Client: The target is a DUF3168 domain-containing protein from Nocardiaceae.

Target sequence: MPTYPAPGEFPDFEQFMVDLFTPTATTVTTLPATSADLQSTLPLIWVRTTGGTLDINAITYKAKVSVVAFGTTRAQAQQLSVQIRTAMLGAPANRVNGVLVDYTEEIAAEEPKFHPPILRRGRGLTEVPDLDPLNQMVEVAFSIEARRQ

Starting minibinder: MSKRELLEKALRVVKEAIKDLKGFSASIEGDELVVRKGDKIFRADELDVYPFKGYPYISVNLRQEKPDYVNKISVDIIGDKYINMKFREIPKAQ

Backbone model:
């Protein structure tokens, strides 16, 4: 039987978030390659680690993570962000696919250096705000504290 | 190490960790490690054991479930010594 994480290792925080959020929506660690593929997969949750620190005893890792909700509308993305917060902040209460994290906390989102594909309709120079990809996404950032598993 | 031996080691270490905390007590009840403070009862679902730097590392996860939150006590044991103890209150997901 496969083991995950390996005994005494830290969890894969991206896989942890995939397992945590999959009941809510399709959850990926890599965005679809094109805007058409992205649109076909909505609603979508995109997860990534953005940093972390190890405690002095090398027993506890505090990861920084980013969770981006993509919706077919801004309202759907906002609704997803509420579900993401609820799931993440409650996650330490129970194991998620065998992984027990110790604590989670919402932190300030860092500005990403990436830009999602821009959705445009023909050669028009005016974008409708509800169709702008940036208006169809909401980012929430967290720290996840976990001991060796 | 047998499960009973593991529980007894964890109990000795947890007792040392709480010895100066008012109102805390620890015991083994059946096959569980239990910590009490007044009416609060924290139970360990599992004790995880892994090798670490030539010693056993024991991860103790005690919890008490309440209607709106879970109280957690996490204890880290390396060899025969307590290293860390943390108290957390975790809101339940809706």
């Amino acid at each position: 039987m496969p083991t995950y994480p390996a005994p005494g290792e830290f969890p894969d925080f991206e896989q942890f978030m995939v397992d945590l959020f999959t009941p809510t929506a399709t959850t990926v660690t890599t965005l679809p390659a094109t805007s058409a593929d992205l649109q076909s997969t909505l609603p979508l949750i995109w997860v990534r680690t953005t940093g972390g620190t190890l405690d002095i005893n090398a027993i506890t890792y505090k990861a920084k993570v980013s969770v981006v909700a993509f919706g077919t509308t801004r309202a759907q993305a906002q609704q997803l962000s509420v579900q993401i917060r609820t799931a993440m902040l409650g996650a330490p209460a129970n194991r998620v696919n065998g992984v027990l994290v110790d604590y989670t906390e919402e932190i300030a989102a860092e500005e990403p250096k990436f830009h999602p594909p821009i959705l445009r309709r023909g050669r028009g120079l005016t974008e409708v705000p509800d169709l702008d990809p940036l208006n169809q996404m909401v980012e929430v950032a967290f720290s996840i504290e976990a001991r060796r598993q | 190490m047998s499960k009973r031996e593991l529980l007894e080691k964890a109990l000795r270490v947890v007792k040392e960790a709480i010895k100066d905390l008012k109102g805390f007590s620890a015991s083994i009840e059946g096959d569980e490690l239990v910590v009490r403070k007044g009416d609060k009862i924290f139970r360990a679902d599992e004790l995880d054991v892994y090798p670490f730097k030539g010693y056993p590392y024991i991860s103790v996860n005690l919890r008490q479930e309440k209607p709106d939150y879970v109280n957690k006590i996490s204890v880290d044991i390396i060899g025969d010594k307590y290293i860390n103890m943390k108290f957390r209150e975790i809101p339940k997901a809706q």

Consultant: Every effect described here rests on a computed assessment of a predicted structure, and neither structures nor outcomes are measured.

Client: What does the binder mutation I83→Q do in the first step?

Consultant: It is predicted to leave binding about unchanged. I83 only grazes target N57 and I59, and glutamine grazes just N57, so this strand position seems to contribute little. Other contacts come and go, and the starting design remains the parent.

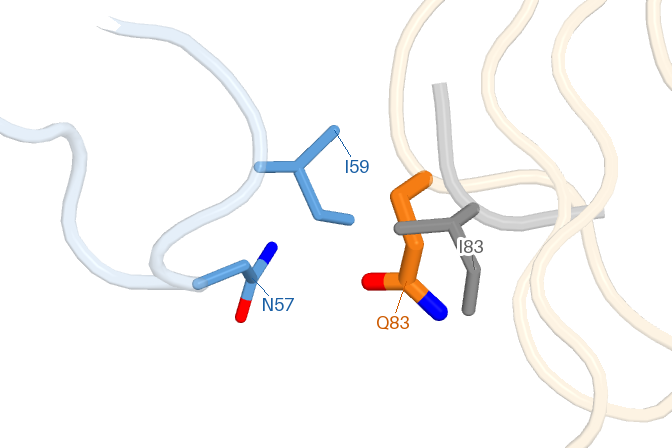
I83→Q beside target N57 and I59, with the old side chain gray, the new one orange and target residues blue. These views use one predicted model apiece and draw its polar contacts as dashes; the discussion ignores those that don't recur across predictions.

Client: What about P67→E + D80→G?

Consultant: That is predicted to diminish binding sharply, leaving no reliable docking. Both are loop residues without a lasting target contact, so the contacts don't explain it. Removing a proline and adding a glycine may loosen the binder's fold.

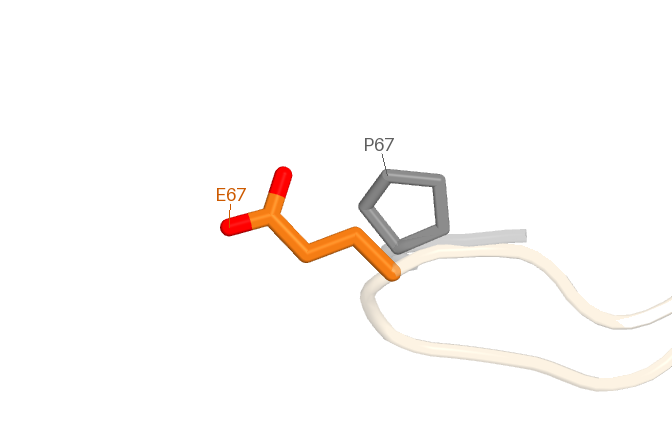
P67→E overlaid on the parent's pose, with no target residue near enough to show.

Client: And I83→V + P91→V?

Consultant: The pair is predicted to boost binding and becomes the parent. Position 83 still just brushes target N57 and I59, as 91 does target L89 and G90. Binder K72 gains a hydrogen bond to the backbone of target D102, while binder R63 loses one to target N94. Valine suits strands, which may help, but neither mutation can be credited alone.

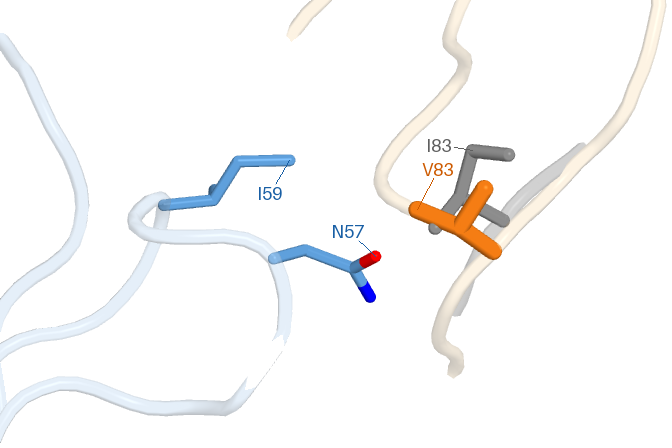
I83→V beside target N57 and I59.

Client: How does Y50→Q + F52→Y fare?

Consultant: Predicted binding is greatly diminished, with no dependable pose. In the parent, binder Y50 rests against target G8 and Q149, and binder F52 against target A58, I59 and R148. Losing one ring, or adding a hydroxyl to the other beside nonpolar side chains, could spoil that packing.

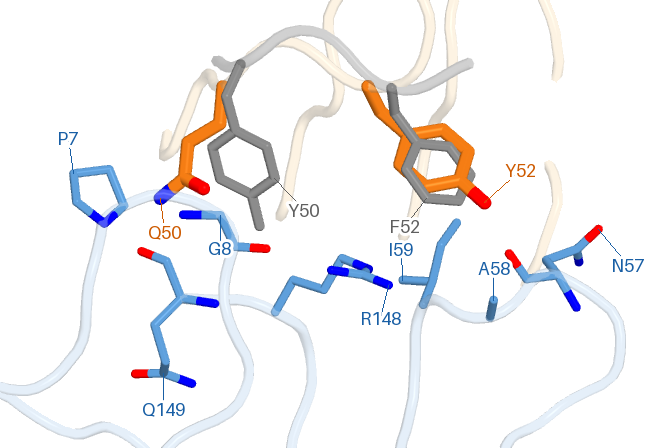
Y50→Q + F52→Y overlaid on the parent's pose, near target G8, A58, I59, R148 and Q149.

Client: What happens with Y57→P?

Consultant: It is predicted to diminish binding. The tyrosine lies against target I59, whereas proline makes no lasting contact. Binder Y50 and F52 also lose some packing, and binder E46 loses its salt bridge to target R95. Proline lacks a backbone NH, so it may disturb the strand as well as remove the ring.

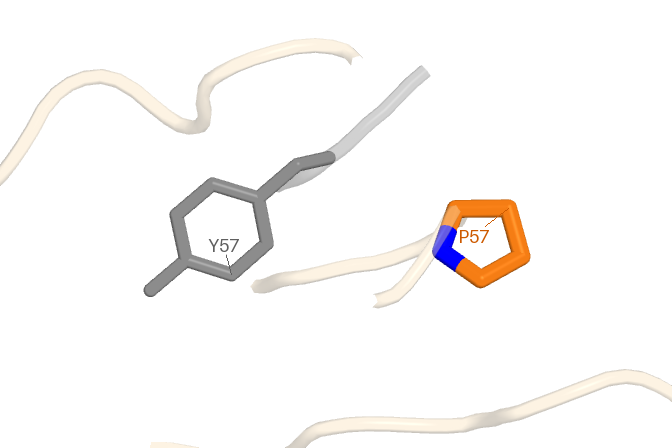
Y57→P with the parent overlaid on the new pose and no target residue near enough to show.

Client: Next is D48→N + Y57→M + K92→E.

Consultant: A large drop in binding is predicted, and the complex becomes uncertain. Binder D48 and K92 only skim target Q149 and A93, respectively, while binder Y57 packs against target I59. Losing that ring is a plausible cause, but two charges change too.

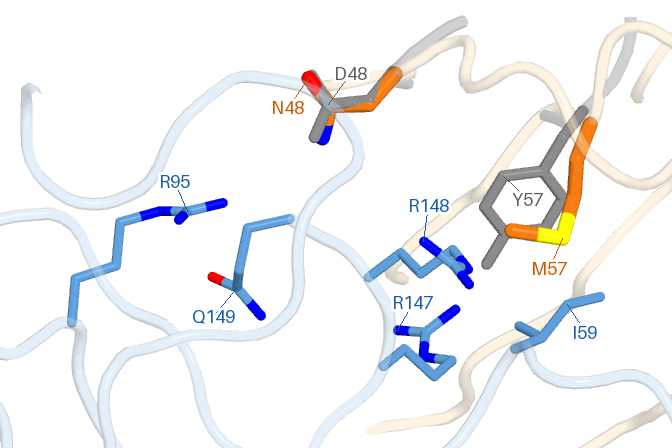
Y57→M + D48→N overlaid on the parent's pose, near target I59, R95, R147, R148 and Q149.

Client: What follows from D76→T + A93→V?

Consultant: They are predicted to diminish binding severely, with no trustworthy placement. Binder D76 touches target I59 and forms a salt bridge with target R147, which neutral threonine cannot do. The binder's A93, in a loop, sits against target T86, where valine might crowd. Either could be responsible.

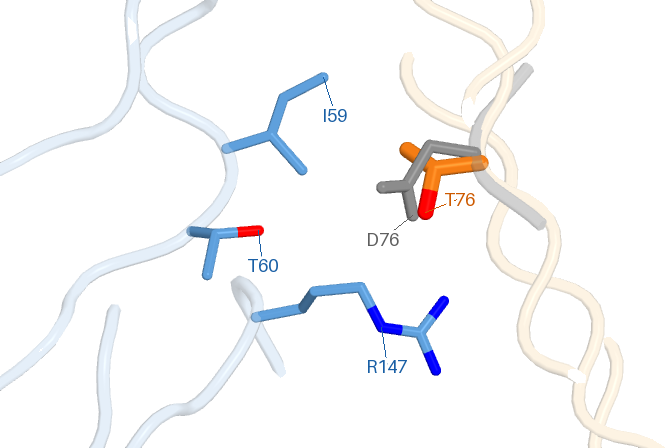
D76→T overlaid on the parent's pose, near target I59, T60 and R147.

Client: And R88→H + I90→W?

Consultant: Again, predicted binding is much diminished and the docking is unresolved. Binder R88 lies on target Y103 and pairs with target E145, while binder I90 nestles among target G90, P92, A93 and Y103. Histidine is shorter than arginine and mostly uncharged, and tryptophan may be too large for that nonpolar patch.

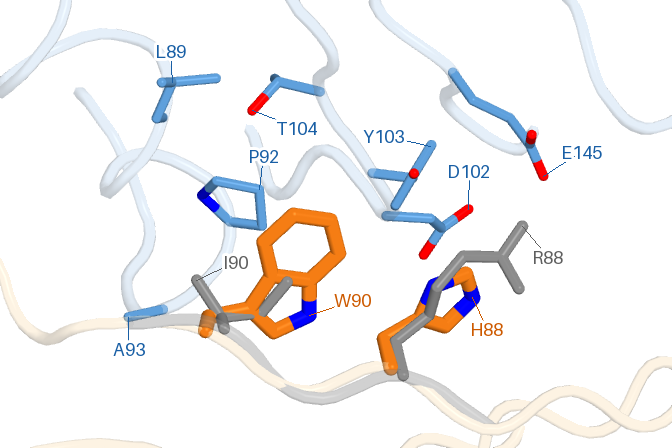
I90→W + R88→H near target P92, A93, Y103 and E145.

Client: How about Y57→W + N61→D + V83→T?

Consultant: This step is predicted to diminish binding. Tryptophan keeps the contact with target I59 and adds target P7 and R148, but binder Y50 loses its packing. Binder N61 had touched target L100 and hydrogen-bonded to target R147, and aspartate hardly reaches either. Position 83 stays marginal. The larger ring's gains may not cover these losses.

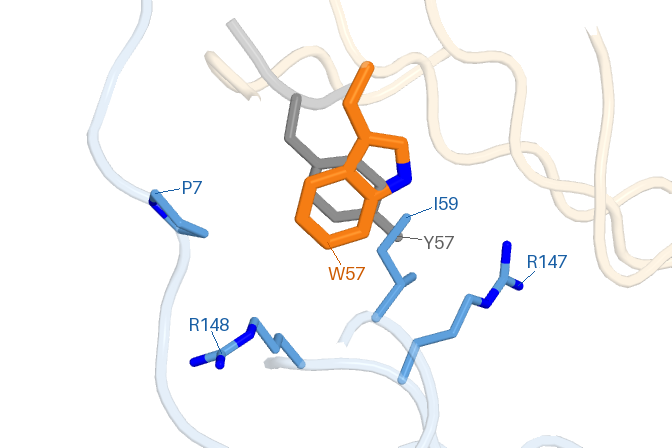
Y57→W near target P7, I59, R147 and R148.

Client: What does N61→L + D76→N do?

Consultant: It is predicted to diminish binding heavily, and no convincing pose emerges. Both binder residues engage target R147 in the parent. Leucine cannot make the hydrogen bond, and asparagine keeps aspartate's shape without its charge, so the arginine probably loses two good partners at once.

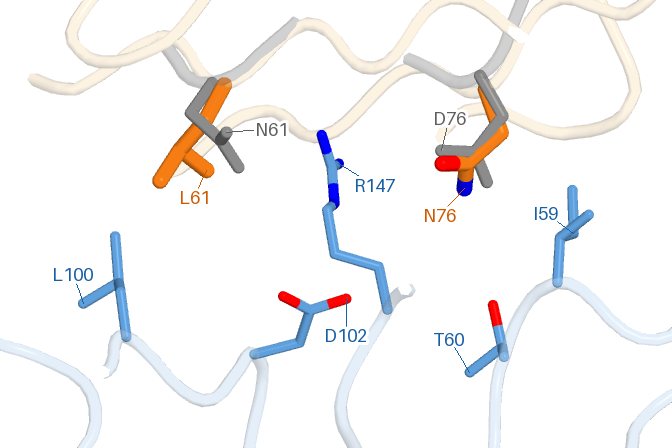
D76→N + N61→L near target I59, L100 and R147.

Client: And D76→W alone?

Consultant: By itself it is predicted to diminish binding drastically, leaving the placement in doubt. A bulky neutral ring replaces the small acid that pairs with target R147 and touches target I59. This isolates position 76 as sensitive, though it doesn't separate lost charge from crowding.

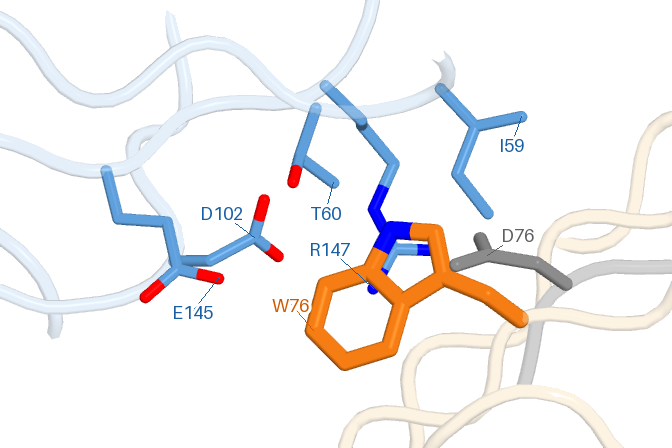
D76→W near target I59, T60 and R147.

Client: What comes of G23→N + E46→S + S74→T?

Consultant: Together they are predicted to boost binding, and all three pass into the new parent. Loop position 23 has no lasting target contact either way. Position 46 gives up a salt bridge with target R95 for a faint touch, and 74 trades a hydrogen bond to target R147 for packing against it. Threonine's extra methyl and liking for strands may help, but its share is unknown.

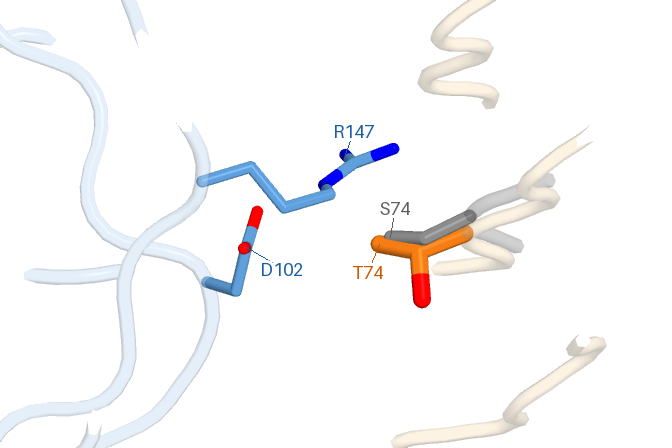
S74→T beside target D102 and R147.

Client: What about D45→R + Y57→P?

Consultant: The prediction is strongly diminished binding. Binder D45 forms a salt bridge with target R95, whereas arginine, a like charge, makes no lasting contact. The pose shifts, with the proline meeting target Y4 instead of I59, and binder N61 and I78 come away from target L100 and I59. The charge reversal may compound the harm proline does alone.

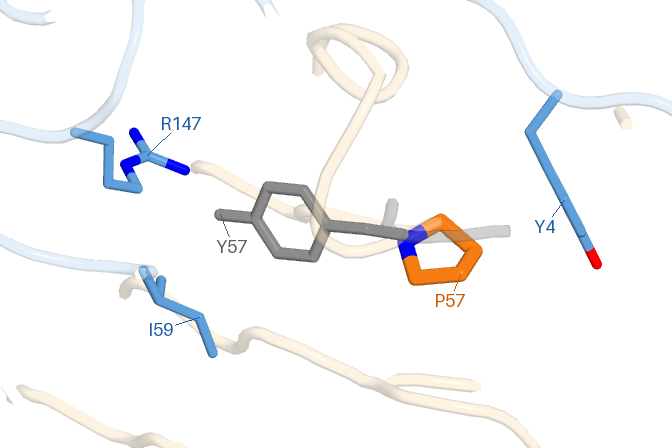
Y57→P near target Y4, I59 and R147.

Client: And T74→G + D76→Y + V91→P?

Consultant: These are predicted to diminish binding steeply, with no credible docking. Binder T74 and D76 both hold target R147 in the parent, and the mutations remove the packing side chain and the charge. Binder V91 only brushes target L89 and G90, and proline there just restores the starting residue, so the other two are likelier causes.

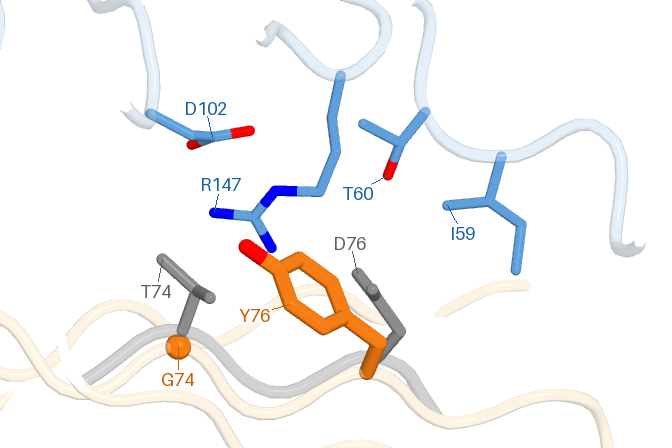
D76→Y + T74→G overlaid on the parent's pose, near target I59, T60, D102 and R147.

Client: How does V49→W + Y50→K turn out?

Consultant: Binding is predicted to be far weaker, and the arrangement is unsettled. Binder V49 and Y50 lie against target Y4 and P7, respectively. Tryptophan may crowd this stretch near the target's N-terminus, and lysine lacks a flat ring to lay against proline.

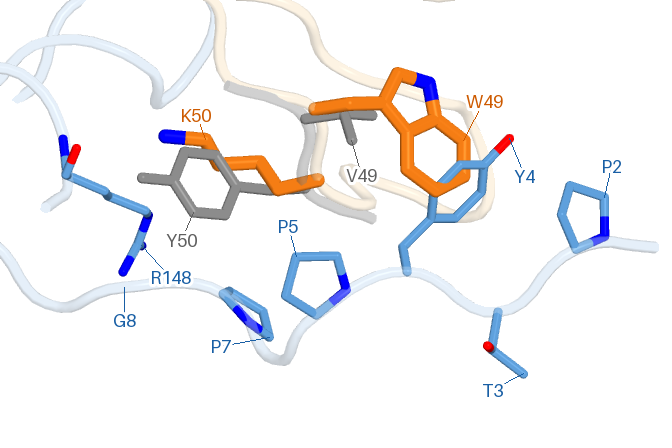
Y50→K + V49→W overlaid on the parent's pose, near target Y4, P5, P7 and G8.

Client: What does N71→Y do?

Consultant: It is predicted to boost binding and is kept. Neither side chain at this strand position has a lasting target contact, so the effect appears indirect. Binder S46 gains a hydrogen bond to target R95, and binder Y50 regains packing against target G8. Tyrosine may steady the sheet, though the contacts don't establish that.

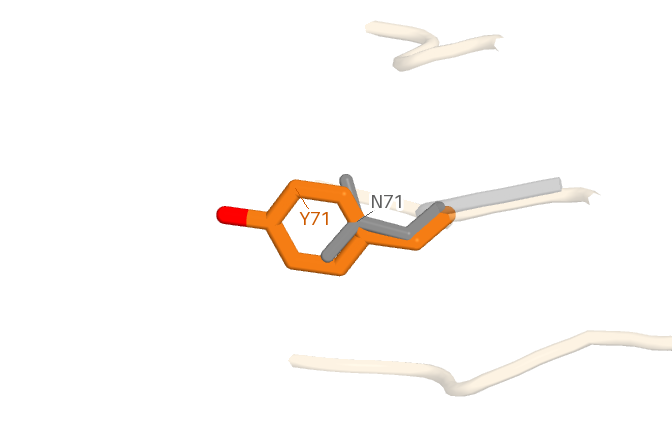
N71→Y, with no target residue near enough to show.

Client: Which design comes out best overall?

Consultant: That one, carrying G23→N + E46→S + N71→Y + S74→T + I83→V + P91→V. It is predicted to bind far better than the start, with a confidently modelled interface.

Final sequence: MSKRELLEKALRVVKEAIKDLKNFSASIEGDELVVRKGDKIFRADSLDVYPFKGYPYISVNLRQEKPDYVYKITVDIIGDKYVNMKFREIVKAQ

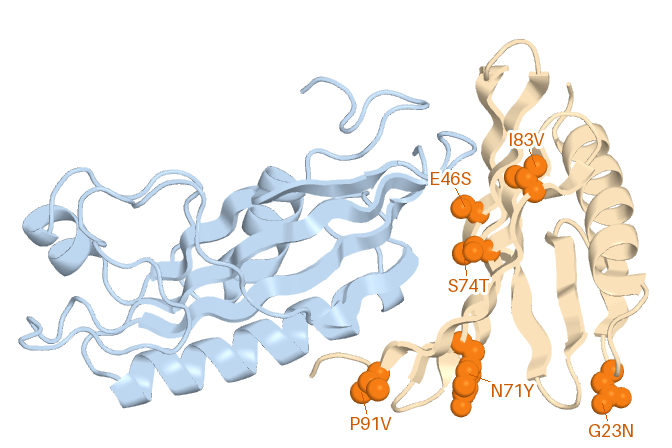
The final complex, with the target pale blue, the binder pale orange and side chains that differ from the start as orange spheres.

Client: So what does this target want from a binder?

Consultant: The predictions favor a sheet that surrounds target R147 with an aspartate at binder position 76, small hydrogen-bonding side chains at 59 and 61, and threonine packing at 74. Around target I59 they favor binder F52, Y57 and I78, with Y50 against target G8. Binder I90 and V70 supply moderately sized nonpolar side chains near target A93.

The modelled interface also matches charges, with binder K86 and R88 facing target E145 and binder D45 facing target R95. Binder R63 and K72 donate hydrogen bonds to the target's backbone, though they are never varied.

The predictions argue against replacing binder D76 or putting proline at 57. Less certainly, since these changes come in combinations, avoid losing the ring at 50, adding bulk at 49 or 90, replacing N61 or R88, or reversing the charge at 45. The favored designs keep the central contacts and mostly change residues at the edge of the interface or outside it.